# Mutations at the interface of a minibinder with PhaE

The surface that the binder covers is formed mainly by two helical stretches of the target and the loops that follow them, with hydrophobic side chains set among charged and polar ones. The target is the archaeal poly(3-hydroxyalkanoate) polymerase subunit PhaE, or possibly one domain of it. The 66-residue minibinder meets it with two helices and their connecting loop.

Target sequence: MIVSKNPEFAKYASDLARHQDAIRSANEDLIKLSQRFGRMMPRLQKLDPSAILNWFGLYNKIKDSAGKADEGISVLMDNELAAANPVLQLQISYYYSQRQRLYSKMEVMDDVLNGMMEDLLENGNFEETQKQEMRVALDATVEKSKQHHAQPMPVLA

Starting binder sequence: DDDDDDDNEELRRRALREIKKYAKQIFQILYGFLSSDDTDNKGEVVRAINRAWKPFLPYVLPLQAL

Predicted structure:
Amino acid sequence: MIVSKNPEFAKYASDLARHQDAIRSANEDLIKLSQRFGRMMPRLQKLDPSAILNWFGLYNKIKDSAGKADEGISVLMDNELAAANPVLQLQISYYYSQRQRLYSKMEVMDDVLNGMMEDLLENGNFEETQKQEMRVALDATVEKSKQHHAQPMPVLA
Amino acid sequence: DDDDDDDNEELRRRALREIKKYAKQIFQILYGFLSSDDTDNKGEVVRAINRAWKPFLPYVLPLQAL
């Protein structure tokens, strides 16, 4: 990629690269999170939800990082520089391809984690304070999913 | 201390093997999907994880014995 002398182009490209890196890092963090699945088993056998609650917390931090990248890209998409530059258009297309993969992965994680938590709440004799923590984690994940993944297109005036 | 209750110890050993088996299945499905560039199969992945998770739940939780 040839770096332009135009300061607006250079800043645009730098911001875009930063958001691309954030999407890549979020995907890597999801993979690392999957490696923690085995830690839940001994805790759940003892009616201790600490490991699954930690898993929800780490997952929600990953969702927050992806959402921040989306906010940044939304600002860049409002800038007309990309319309005039085919290289930026290709990089934006690459970002959305990676974002689509990440969000599809997060849809699976949402379904898996929420389903597991619902089953644990329905079938496990956890203490009431533990159930409250589990419901809070579940509700938070569901709320973030509504706000993060299914973003409607802006209504044009 | 290991008393005369070999049947209970064998049940515990079997439960641990089943827990390890199902945890491995769920991990392998999830890790494989998360590590892949292909996400067209996301619905099948959720169903596969749920099929592994449902029989796993009785082994991981001390559900009501009654």

All structures and changes in binding described here are computed rather than measured. Each round mutates the current lead, initially the starting design, and is judged against it.

## Round 1: Y31R and F33L

Predicted binding after Y31R and F33L is far weaker. In the first helix of the current lead, Y31 rests on target I31, and F33 lies against target K105 and V108. The variant cannot be placed reliably, so its contacts are unknown. A charge beside isoleucine and the loss of an aromatic face are both plausible costs, and neither mutation is kept.

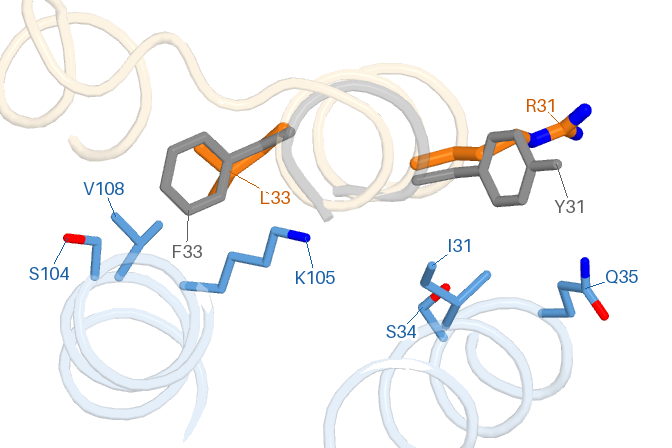
Y31R and F33L near target I31, K105 and V108, with old side chains in gray, new ones in orange and target residues in blue. These views use one predicted model apiece and draw its polar contacts as dashes; the description keeps to bonds found in a majority of the models.

## Round 2: A23L and W53I

The pair A23L and W53I is instructive because it greatly impairs modelled binding, and it is discarded. Binder A23, in the first helix, sits against target F37 and M41. W53, in the second, covers target M116 and L120 and hydrogen-bonds to D119. No dependable pose emerges for the variant. Isoleucine cannot supply the indole hydrogen bond, and leucine may crowd the alanine site.

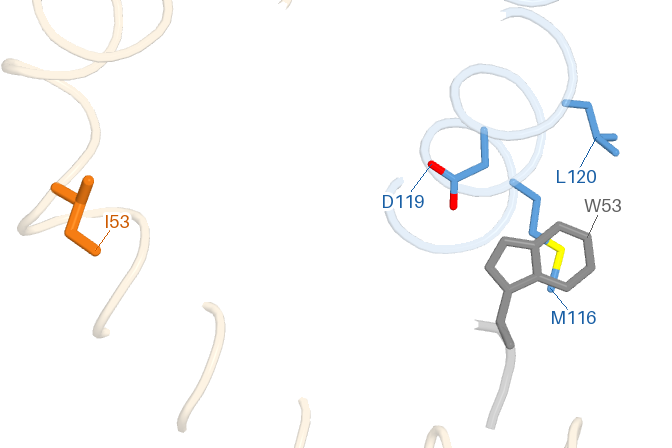
W53I, superimposed on the earlier design's pose, beside target M116, D119 and L120.

## Round 3: L30N and S36A

Scored against the target, the variant with L30N and S36A shows a large loss in predicted affinity and is set aside. Binder L30, in the first helix, contacts target S34, W55 and M109, while loop residue S36 forms a backbone hydrogen bond to target K105. The new arrangement is uncertain. Alanine retains the backbone groups, so a polar amide among hydrophobic neighbours is the likelier cause, though the two are not separated.

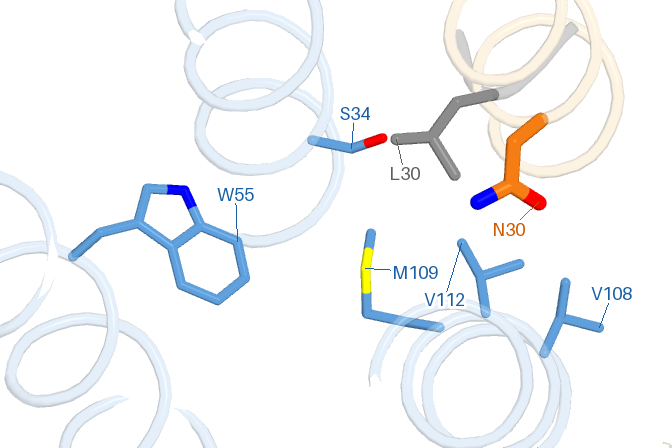
L30N with target S34, W55, V108, M109 and V112.

## Round 4: A23D and L34Q

The A23D and L34Q variant is dropped, as it is predicted to bind far worse. At the end of the binder's first helix, L34 nestles among target L30, I31, K105 and M109, and its backbone hydrogen-bonds to K105. A23 faces target F37 and M41. The variant has no trustworthy pose, but both mutations bring polar groups to largely nonpolar sites, where shedding water is probably costly.

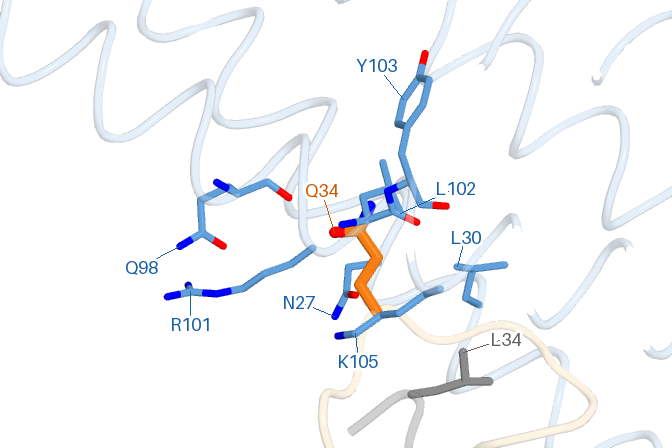
L34Q, overlaid on the earlier design's pose, near target L30, R101, L102 and K105.

## Round 5: A23G and L63R

Computed binding after A23G and L63R is about the same, and the current lead stands. Glycine only grazes target F37 and M41, against which alanine was seated. Position 63, in the second helix, makes no lasting contact as either residue. Binder I19 gains target P42, and binder L30 loses target S34. The methyl group of A23 thus appears dispensable in this setting.

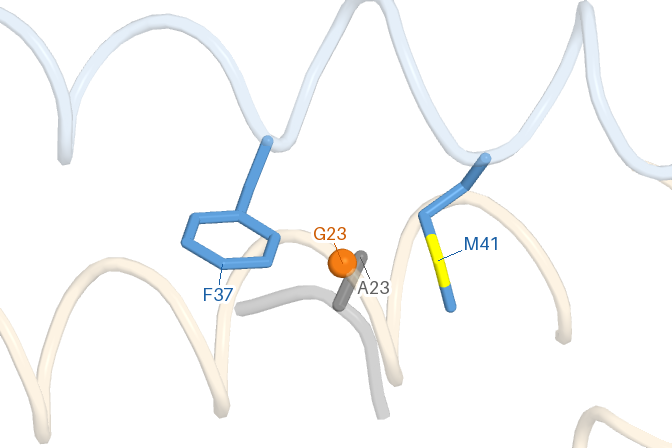
A23G beside target F37 and M41.

## Round 6: L34F and K42F

L34F with K42F deserves attention because it severely impairs predicted binding, and neither is retained. K42, in the binder's second helix, lies along target S104 and V108 and forms a salt bridge with E107, which phenylalanine cannot do. A ring at position 34 may also be too bulky for the space among target L30, I31, K105 and M109. Without a reliable pose, both explanations remain inferences.

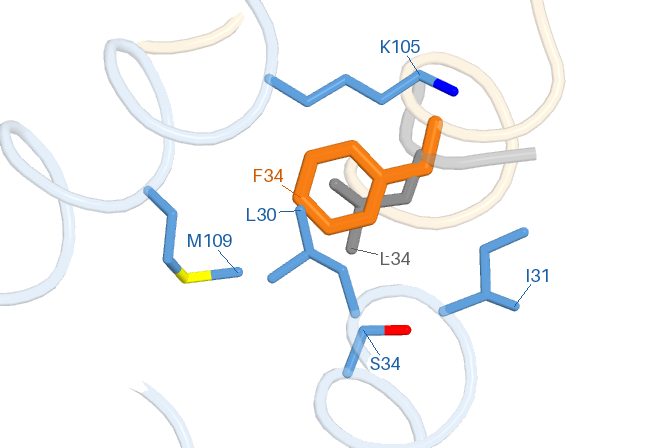
L34F among target L30, I31, S34, K105 and M109.

## Round 7: I26K and L34I

Assessed against the target, I26K with L34I gives a loss in predicted affinity, leaving the current lead in place. In the first helix, I26 contacts target F37 and M116, whereas lysine finds no stable partner. I34 preserves the contacts of leucine and adds target S34. Nearby, binder K20 and K24 reach the target loop at L44 and P42, while binder I19 leaves target M41 and Q45. Lost hydrophobic packing at position 26 seems the more probable cause.

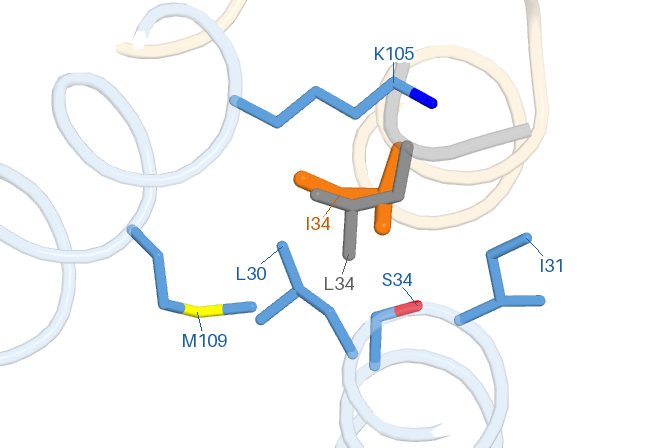
L34I with target L30, I31, S34, K105 and M109.

## Round 8: F33L and Q64R

The F33L and Q64R variant is rejected, with far worse binding expected. In the current lead, F33 covers target K105 and V108, and Q64, late in the second helix, hydrogen-bonds to target N125. The variant's placement is unresolved. F33L has now appeared in two severe losses, suggesting that the ring matters, although another mutation accompanies it each time.

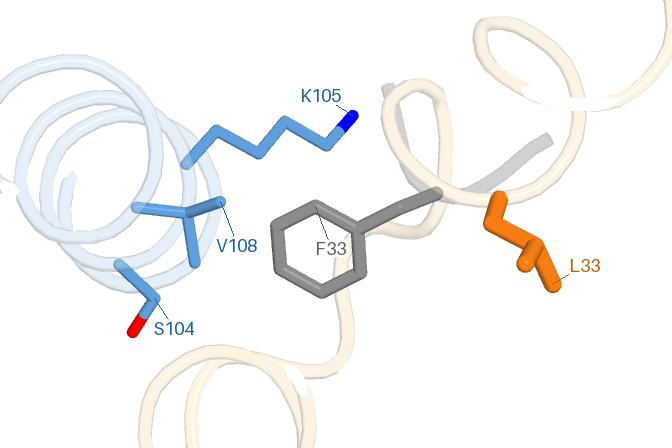
F33L, placed on the earlier design's pose, near target S104, K105 and V108.

## Round 9: K42R and L57N

Modelled binding after K42R and L57N is far weaker, so both are abandoned. In the second helix, K42 pairs with target E107, and L57 leans on target D119. No credible pose shows what replaces these contacts. Arginine conserves the charge but changes its geometry, while asparagine offers less nonpolar surface than leucine, and either could contribute.

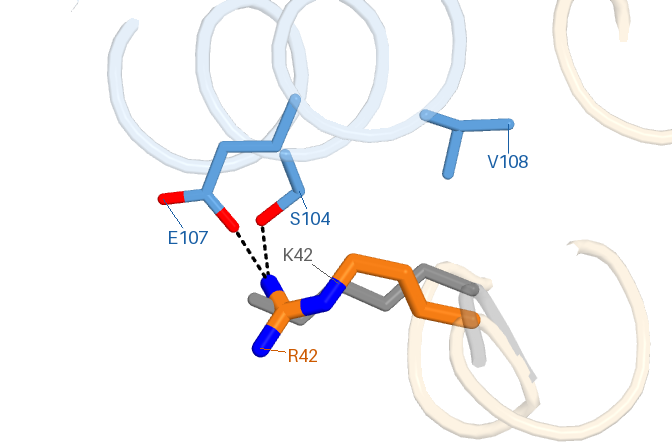
K42R beside target S104, E107 and V108.

## Round 10: V46Y and L61F

V46Y with L61F is informative because it impairs computed binding, and the current lead is unchanged. Both lie in the second helix. V46 contacts target V108 and D111, whereas tyrosine contacts D111 and V112. F61 keeps leucine's contact with target N123 and adds G124. Binder L30 also loses target S34, so the larger rings may disturb how the binder sits.

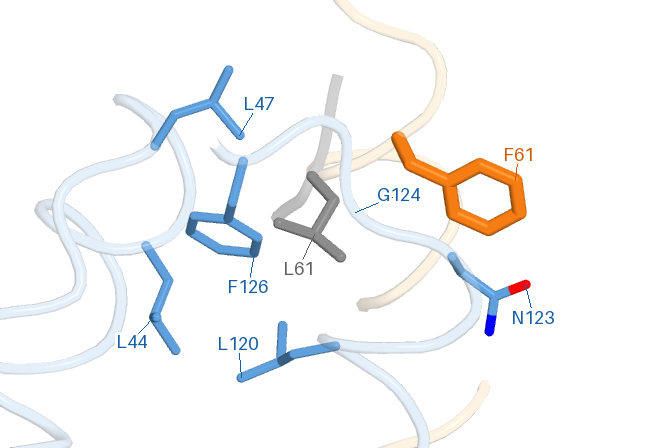
L61F near target L120, N123, G124 and F126.

## Round 11: L30V and L57F

Scored against the target, the L30V and L57F variant shows essentially no change in predicted affinity and is not adopted. Valine retains target M109 but exchanges S34 and W55 for F37. Phenylalanine at 57 extends from target D119 to L120 and N123, and binder I19 and A23 pick up target P42. A gain at one site may offset a loss at the other, or both mutations may be neutral.

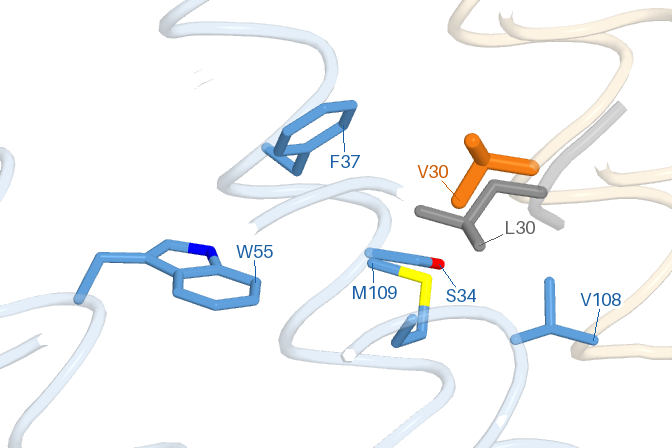
L30V with target S34, F37, W55 and M109.

## Round 12: F33D and V60Q

The F33D and V60Q variant is dropped, since it binds far worse in the model. F33 ordinarily lies on target K105 and V108, and V60, in the second helix, touches target L44. The variant yields no dependable structure of the complex. Although aspartate might pair with lysine, the result is consistent with a need for nonpolar packing at one or both sites.

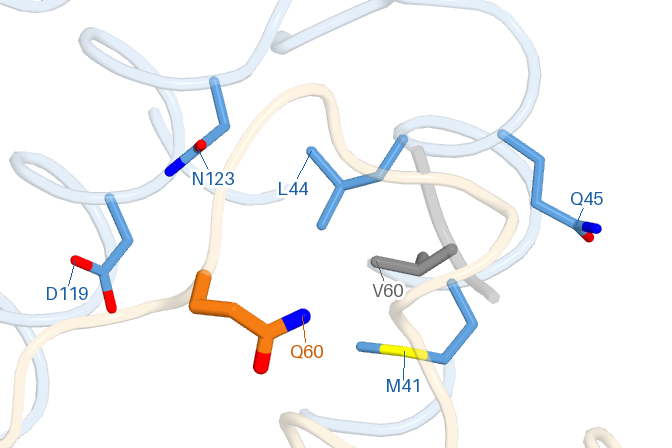
V60Q, superimposed on the earlier design's pose, near target M41, L44 and Q45.

## Round 13: Y31F and L34I

Predicted binding after Y31F and L34I is stronger, and this variant becomes the current lead. Without its hydroxyl, the ring at 31 keeps target I31 and also meets Q35. I34 again adds target S34 while preserving the backbone hydrogen bond to K105. Along the first helix, binder A23, I26 and F27 gain target P42, M41 and G38, respectively. Binder I19 loses target M41 and Q45, and A23 loses target F37.

Both mutations keep roughly the original size and may refine the hydrophobic fit. Neither is tested alone, but the result supports the inference that I26K was the liability in round 7.

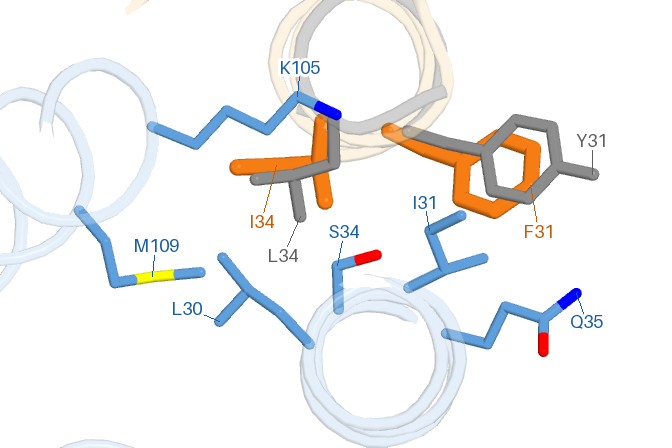
Y31F and L34I with target L30, I31, S34, Q35, K105 and M109.

## Round 14: R51K and F56Q

R51K with F56Q merits a look because it impairs predicted binding, and the pair is discarded. In the second helix, position 51 has no persistent contact before or after, while F56 rests on target M41 and glutamine does not. The binder shifts: its A23 and I26 leave target M41, its R12 and L16 reach target N123, and its I19 meets target D119. The ring at 56 probably helps to hold the binder's orientation.

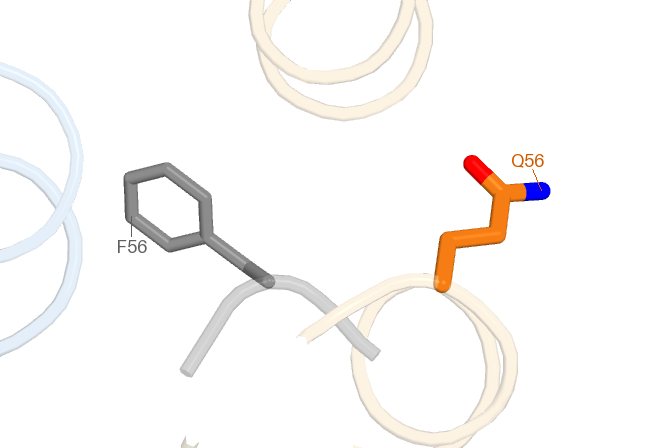
F56Q, with the old binder overlaid on the new pose and no target residue near enough to draw.

## Round 15: D6P and F27H

Evaluated against the target, D6P with F27H shows a loss in computed affinity and is not carried forward. Position 6, early in the first helix, has no steady partner in either form. Histidine at 27 retains target G38 and adds Q35, while binder I26 trades target M41 for F37. These contacts do not readily explain the loss. Histidine's polarity or proline's disruption of the helix could be responsible.

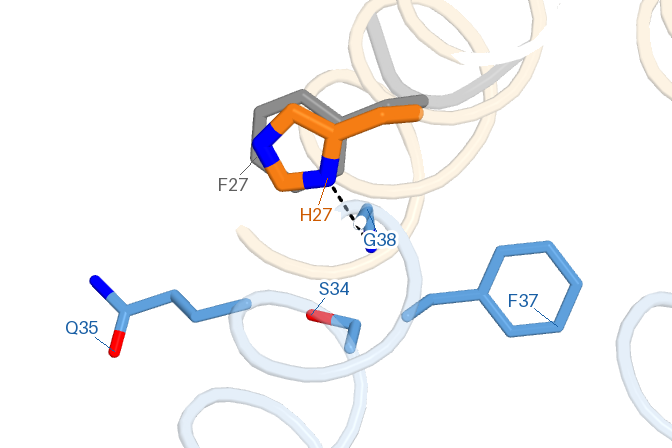
F27H beside target S34, Q35, F37 and G38.

## Round 16: P55K and L57F

The P55K and L57F variant is kept as the current lead, because it is predicted to bind better. As in round 11, F57 reaches target L120 and N123 in addition to leucine's partner, D119. Binder V60 gains target Q45 and Q64 gains a hydrogen bond to the backbone of target N125, while W53 gives up target L120.

Position 55 makes no stable contact, but replacing proline may regularize the second helix. Since L57F brought no net gain alongside L30V, the benefit cannot be assigned to the ring alone.

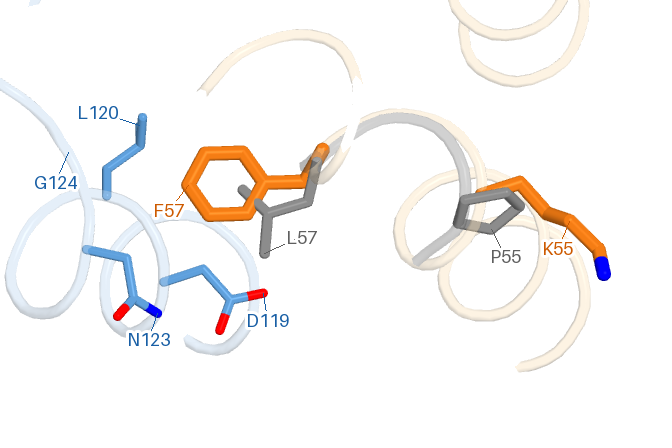
P55K and L57F, with target D119, L120, N123 and G124.

## Round 17: V45T and I49T

Expected binding after V45T and I49T is far weaker, and neither is kept. Local contacts in the second helix persist: position 45 still skims target V108, and 49 still meets target V112. Farther away, binder L30 loses target M109, and Q64 loses target Q45 and its hydrogen bond to the N125 backbone. Hydroxyl groups facing these valines probably carry a desolvation cost even though contact is maintained.

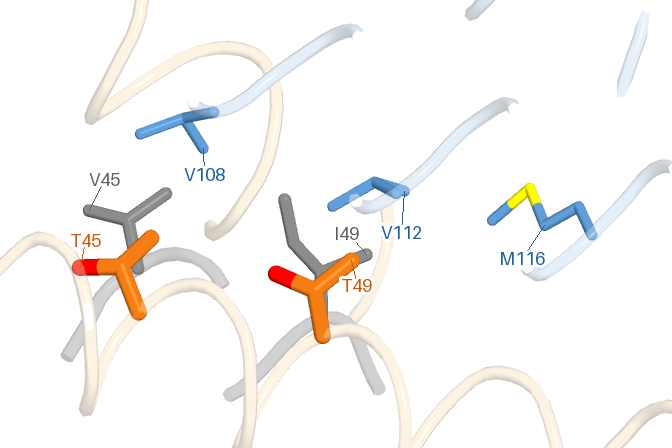
V45T and I49T near target V108, V112 and M116.

## The final design

The best design is that of round 16, which carries Y31F, L34I, P55K and L57F and is predicted to bind far better than the start, with a confidently modelled interface.

Final binder sequence: DDDDDDDNEELRRRALREIKKYAKQIFQILFGFISSDDTDNKGEVVRAINRAWKKFFPYVLPLQAL

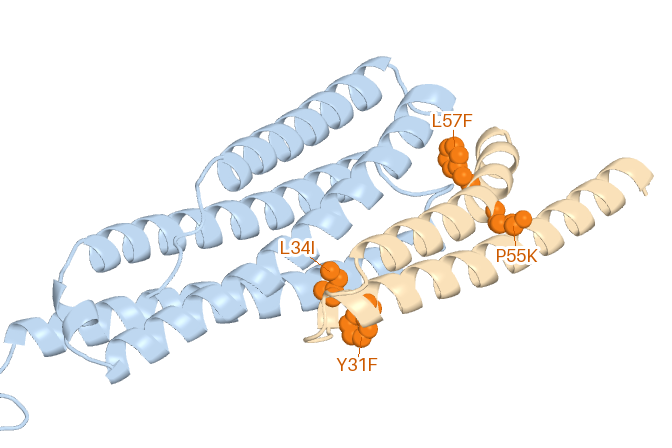
The whole final complex, with the target in pale blue, the binder in pale orange and the side chains changed by Y31F, L34I, P55K and L57F as orange spheres.

## What the target asks of a binder

The predictions favor hydrophobic faces on both binder helices, although paired mutations make each positional preference an inference. On the first helix, they favor a small residue at 23, nonpolar residues at 26, 27 and 30, and phenylalanine at 31 and 33, facing target I31 and V108 respectively. Position 34 suits a branched aliphatic side chain, with its backbone and that of binder S36 hydrogen-bonded to target K105.

On the second helix, they favor lysine at 42 opposite target E107, and aliphatic residues at 45, 46 and 49 over target V108 and V112. The aromatic residues W53, F56 and F57 together cover target M41, L44, M116 and L120, while W53 and Q64 supply hydrogen bonds to target D119 and N125. Lysine in place of proline at 55 accompanies the best predicted binding.

The predictions disfavor polar or charged groups on these hydrophobic faces, even one as modest as threonine. They also weigh against variants that remove the rings at 33, 53 or 56, or that add bulk at 23, 34 or 46. Additional contacts alone do not ensure a predicted gain, and the favored changes at the interface adjust shape while keeping it nonpolar.